# Designing an antibody Fv against a DUF1858 protein

The target is a DUF1858 domain-containing protein from Salipaludibacillus.

Target sequence: MKEISLKTSILELCTAHPDLINIMRDIGFVNITKPGMIQSAGRIMTISKGCRAMGFSVEKVSKQLEQQGFKLTD

Starting design: VH: QVQLVQSGAEVKKPGASVKVSCKASGYTFTDYFMHWVRQAPGQGLEWMGNIDPKEGETNYAEKFKNRVTMTRDTSISTAYMELSRLRSDDTAVYYCARQTDTGGAGYWGQGTLVTVSS VL: DIVMTQSPLSLPVTPGEPASISCRSSQNNPEIQFFGSNEWYLQKPGQSPQLLIYKNSERASGVPDRFSGSGSGTDFTLKISRVEAEDVGVYYCFQTGELLRTFGQGTKVEIK

All structures and binding effects described here are computed predictions, and none has been measured.

## Trial 1

HC F33V + HC Q99F + LC R101E is expected to leave binding about the same, so the starting design remains the incumbent. (HC and LC mark the binder's heavy and light chains, each numbered sequentially.)

HC V33 still lies against target G55, while HC F99 replaces a hydrogen bond to the target M54 backbone with packing. LC E101 gives up its bond to the target A53 backbone and forms a salt bridge with target R52, but HC E57 loses its own bridge there. Gains and losses appear to cancel.

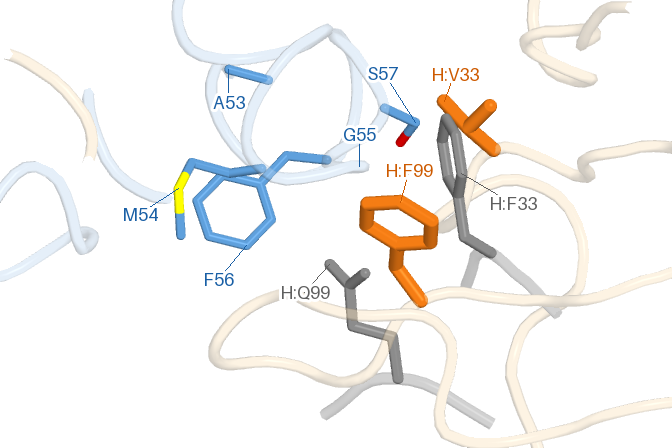
HC F33V and HC Q99F beside target M54 and G55, with old side chains gray, new ones orange and target residues blue. Dashes in these pictures mark polar contacts in a single prediction; a bond that most other predictions lack is treated as absent in the text.

## Trial 2

HC Y32G + HC F33E + LC L99S is expected to hurt and is dropped. The original residues rest against target K60, G55 and R52, respectively, and HC Y32 also hydrogen-bonds to that lysine. The variant cannot be placed reliably, so its contacts are unknown. Removing so much nonpolar surface is a plausible cause.

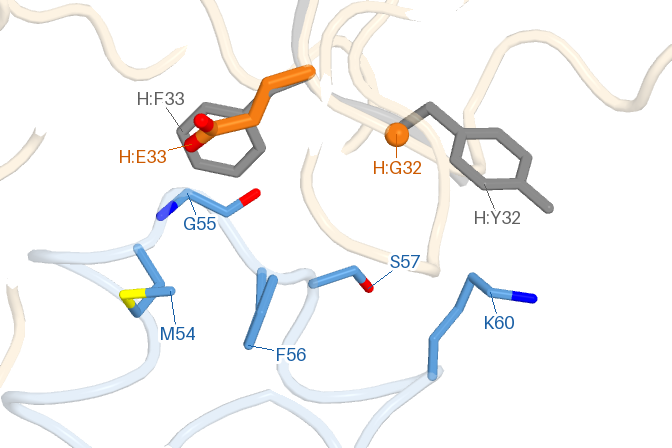
HC F33E and HC Y32G, laid onto the incumbent's pose, near target G55 and K60.

## Trial 3

Little change is expected from HC T102Q + LC Q33Y + LC R101M, and the incumbent stays. LC Y33 loses packing with target M37 but keeps the backbone hydrogen bond to target N31. LC M101 cannot donate arginine's hydrogen bond to target A53, and HC Q102, like the threonine, only grazes the surface. The lost contacts seem dispensable here.

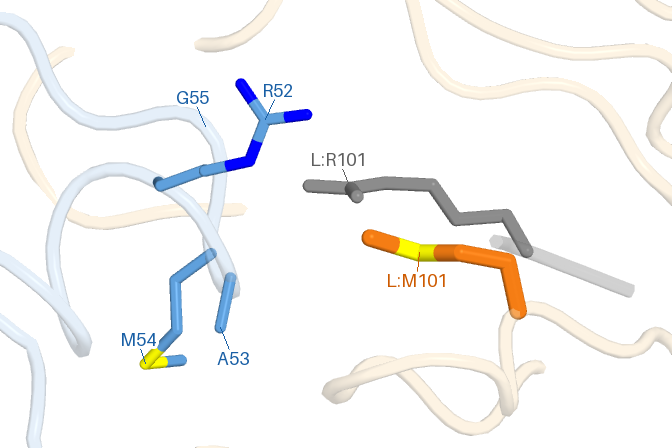
LC R101M beside target R52, A53 and M54.

## Trial 4

LC P30L + LC E98G is expected to help, and this variant becomes the incumbent. Proline hardly reaches target A41, whereas leucine packs against it, a natural pairing of nonpolar side chains. LC position 98 only brushes target A53 before and after. The leucine offers the more visible explanation, though removing a charge or freeing the loop with glycine could also matter.

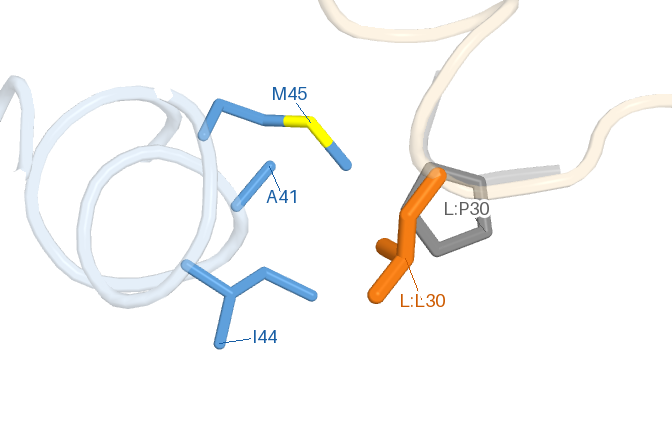
LC P30L near target A41, I44 and M45.

## Trial 5

HC F33Y + HC E57L + LC K55T is expected neither to help nor to hurt, and is not kept. HC Y33 retains contact with target G55 but not F56. HC L57 exchanges a salt bridge to target R52 for packing, and LC T55 meets target V30 as the lysine does. That salt bridge appears replaceable, perhaps because arginine also offers a nonpolar stem.

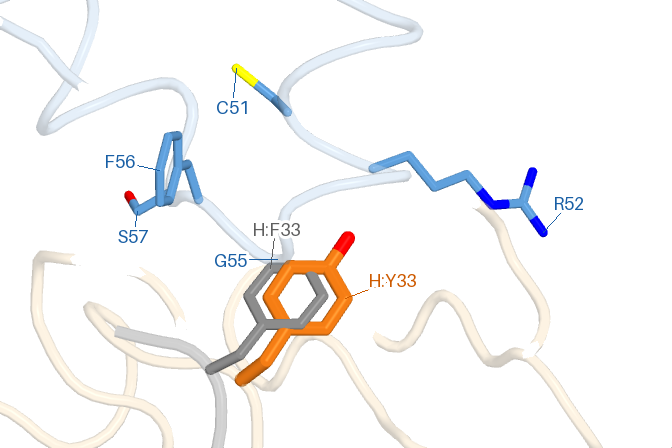
HC F33Y near target R52, G55 and F56.

## Trial 6

With HC D31S + HC F33V + LC R101K, predicted binding holds level and the incumbent stands. HC S31 trades packing against target K60 for a backbone hydrogen bond to target S57. HC V33 still covers target G55 and F56, and adds S57. LC K101 keeps the bond to the target backbone at A53 and extends to R52, without evident net benefit.

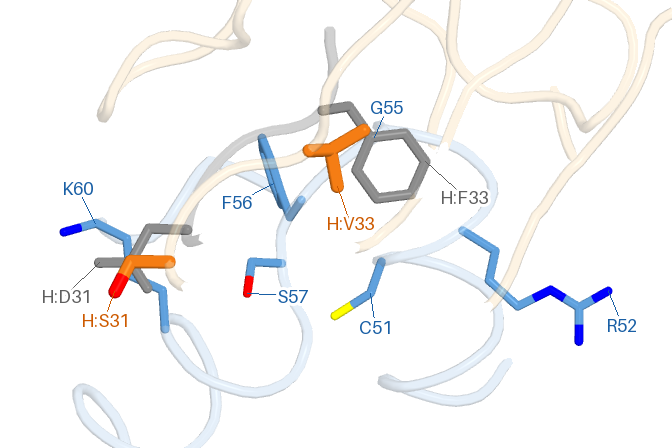
HC F33V and HC D31S near target G55, F56, S57 and K60.

## Trial 7

LC E31Q + LC F34Q is expected to hurt badly and is rejected. In the incumbent, LC F34 nestles among target I10, I32, M37, A41, G42 and M45, while LC E31 lies against target M45 and A53. No trustworthy pose emerges for the variant. Polar glutamine probably suits the phenylalanine's greasy pocket poorly, although the two substitutions are not tested apart.

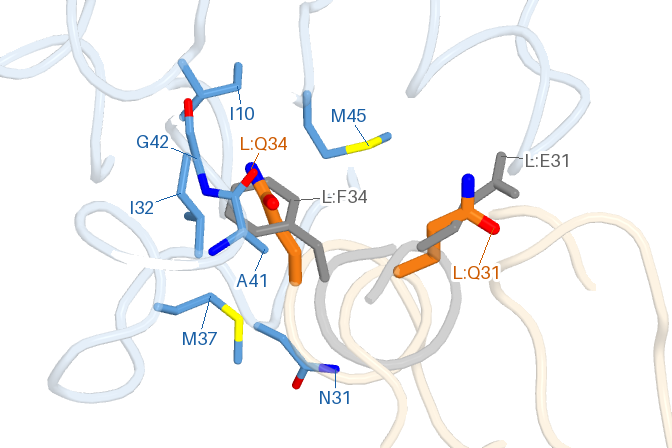
LC F34Q and LC E31Q with target I10, M37, A41 and M45.

## Trial 8

HC F33W + LC T96V + LC R101K is expected to help, and all three are carried forward. LC V96 packs against target M54, where threonine has no lasting contact. HC W33 presents a broader ring to target G55 and F56, and LC K101 preserves the bond to the target A53 backbone. Since the lysine also appears in neutral trial 6, added nonpolar surface from valine or tryptophan is the likelier explanation.

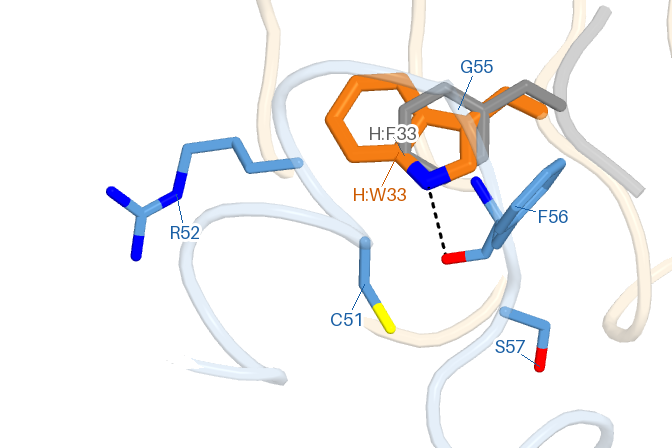
HC F33W beside target R52, G55 and F56.

## Trial 9

LC L30F + LC E31P + LC F34N is expected to hurt severely, so the incumbent holds. The variant has no dependable pose. As in trial 7, an amide replaces the ring lodged among target I10, M37 and M45, which again suggests that this pocket needs a hydrophobic occupant. The proline and the bulkier LC F30 might also distort CDR-L1.

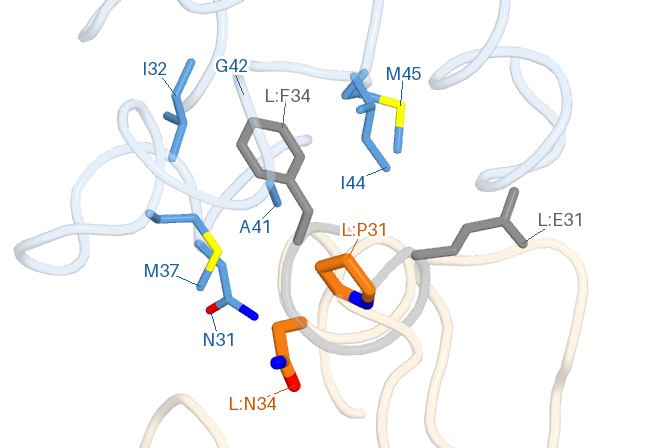
LC F34N and LC E31P near target M37, A41 and M45.

## Trial 10

No appreciable effect is expected from HC T100I + LC I32V, and neither is adopted. HC position 100 has no stable target contact with either side chain, and LC position 32 only skims target N31. A few contacts appear elsewhere, but the substituted positions seem peripheral.

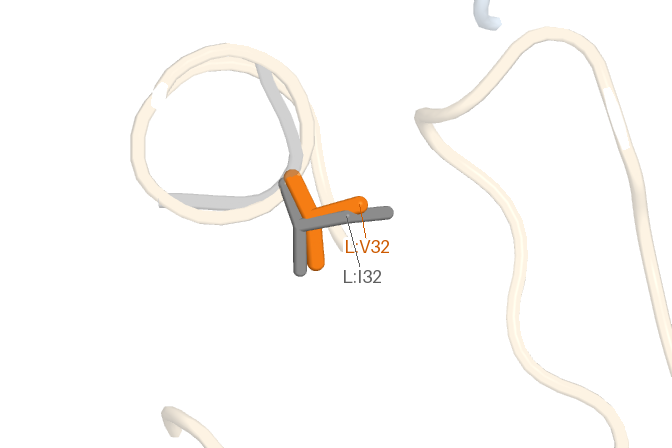
LC I32V, with no target residue close enough to be drawn.

## Trial 11

HC D31T + LC G98N + LC L99F is expected to hurt and is set aside. HC T31 removes a like-charge approach to target E59 but gives up packing against target K60. LC N98 remains marginal at target A53. LC F99 keeps contact with target R52 and spreads onto A53, while LC E31 shifts from that alanine to target M45. These mixed changes do not clearly explain the loss.

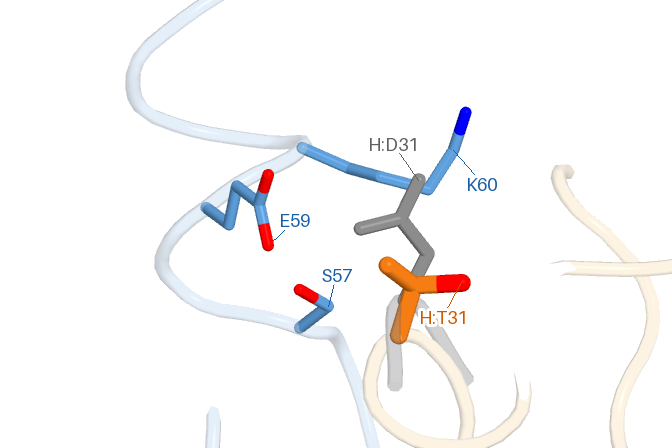
HC D31T near target S57, E59 and K60.

## Trial 12

The combination HC W33L + HC Q99Y + LC F35L is expected to hurt, leaving the incumbent in place. LC F35 spans target F29, M45, K49, G50, A53 and M54, and leucine no longer reaches K49 or A53. HC L33 loses target F56, and HC Y99 loses the bond to the target M54 backbone. Shrinking LC F35 is a reasonable suspect, since trial 1 tolerates a small HC residue 33 with an aromatic HC residue 99.

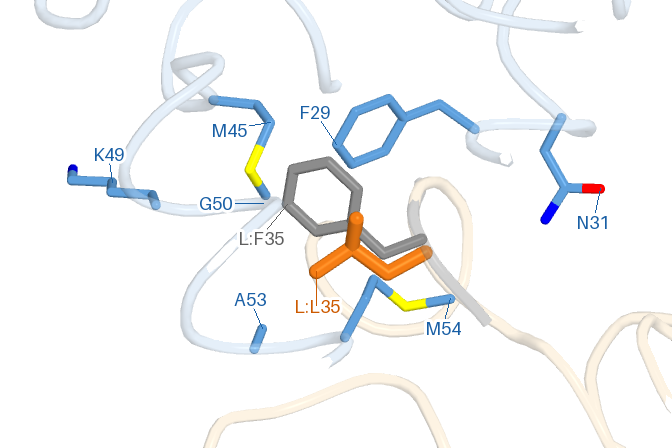
LC F35L among target F29, M45, K49, A53 and M54.

## Trial 13

HC Q99R + HC T100I is expected to make little difference and is not retained. HC R99 loses glutamine's hydrogen bond to target M54 and its packing with target F56, while HC I100 still finds no steady partner. New contacts elsewhere, including a salt bridge from HC D31 to target K63, may compensate.

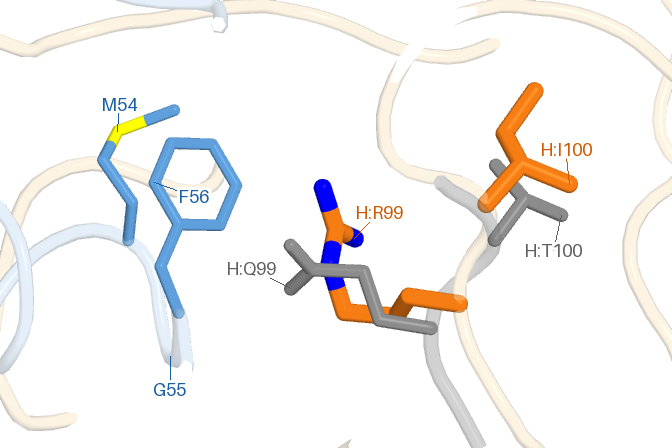
HC Q99R and HC T100I near target M54, G55 and F56.

## Trial 14

HC Y32V + HC D101Y + LC E31L is expected to help and gives the new incumbent. HC Y101 surrenders a salt bridge with target K60, but packs against target F56, K60 and Q64 and hydrogen-bonds to Q64. HC V32 withdraws from that lysine, possibly making room. LC L31 adds target M45 to the existing A53 contact, and HC D31 and HC W33 gain backbone hydrogen bonds with the target. Broader packing seems to outweigh the lost charge pair, though no substitution is isolated.

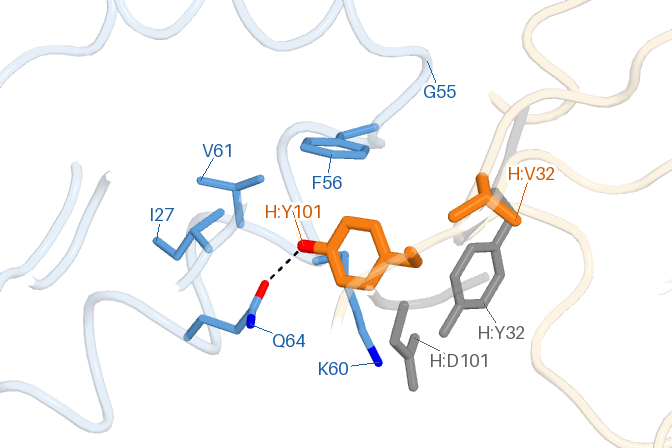
HC D101Y and HC Y32V near target F56, K60 and Q64.

## Trial 15

HC Q99R + LC L31E + LC E58D is expected to hurt greatly and is discarded. Restoring LC E31 forfeits packing with target M45. HC R99 swaps packing at target M54 and G55 for a bond to the M54 backbone, while HC W33 loses its bond to target G55 and contact with F56. LC position 58 stays out of steady contact. Because trial 13 tolerates the arginine, the lost leucine is suspect, but arginine may fit this newer background less well.

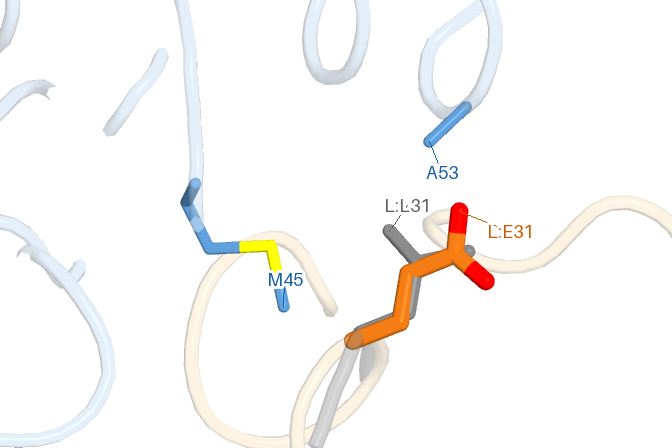
LC L31E beside target M45 and A53.

## Trial 16

HC Y101D + HC A105L is expected to hurt sharply, and the incumbent is kept. HC D101 recovers the salt bridge with target K60 but loses target F56 and Q64. Hydrogen bonds to the target backbone at D26 and I27 also disappear. This supports a role for the tyrosine, although HC L105, itself without steady target contact, could disturb the loop.

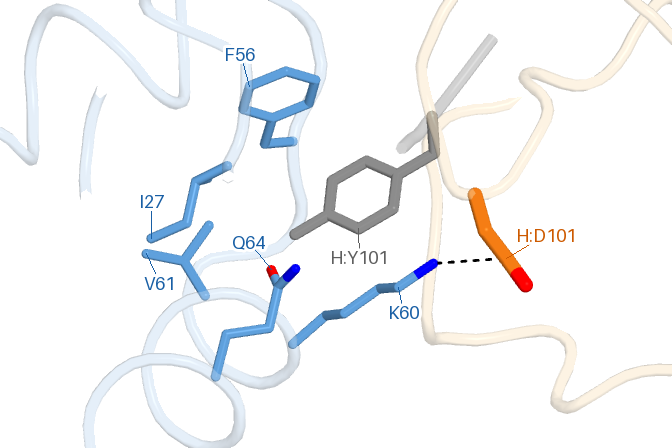
HC Y101D near target F56, K60 and Q64.

## The final design and what the target favors

The best design is the incumbent from trial 14. It carries HC Y32V + HC F33W + HC D101Y and LC P30L + LC E31L + LC T96V + LC E98G + LC R101K. It is predicted to bind far better than the start, with moderate confidence in the modelled interface.

Final design: VH: QVQLVQSGAEVKKPGASVKVSCKASGYTFTDVWMHWVRQAPGQGLEWMGNIDPKEGETNYAEKFKNRVTMTRDTSISTAYMELSRLRSDDTAVYYCARQTYTGGAGYWGQGTLVTVSS VL: DIVMTQSPLSLPVTPGEPASISCRSSQNNLLIQFFGSNEWYLQKPGQSPQLLIYKNSERASGVPDRFSGSGSGTDFTLKISRVEAEDVGVYYCFQVGGLLKTFGQGTKVEIK

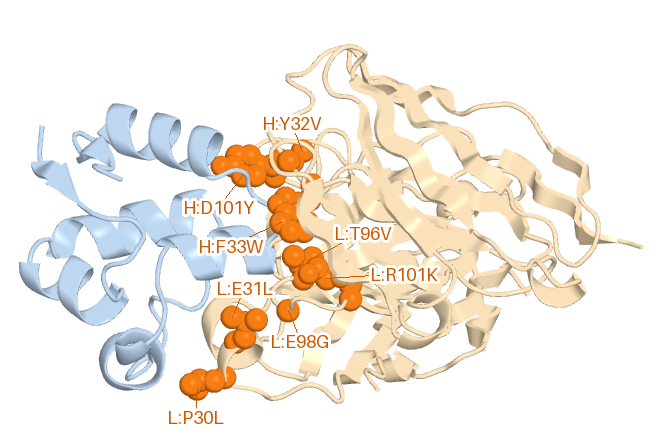
The final complex, with the target pale blue, the binder pale orange and side chains that differ from the start as orange spheres.

The predictions favor a hydrophobic CDR-L1, with aromatic LC F34 in the pocket formed by target I10, M37 and M45, and LC F35 against target F29 and M54. Leucines at LC 30 and 31 and valine at LC 96 extend this nonpolar coverage.

On the heavy chain, they favor tyrosine at HC 101, which combines packing and hydrogen bonding around target F56, K60 and Q64. Tryptophan at HC 33 suits target G55 and F56, although smaller nonpolar residues can be tolerated. Individual salt bridges appear less important, and HC 100 and LC 101 accept varied side chains.

The predictions argue against polar replacements for LC F34, a smaller residue at LC 35, and a return to acidic residues at LC 31 or HC 101. Each of these preferences is inferred from substitutions made in combination.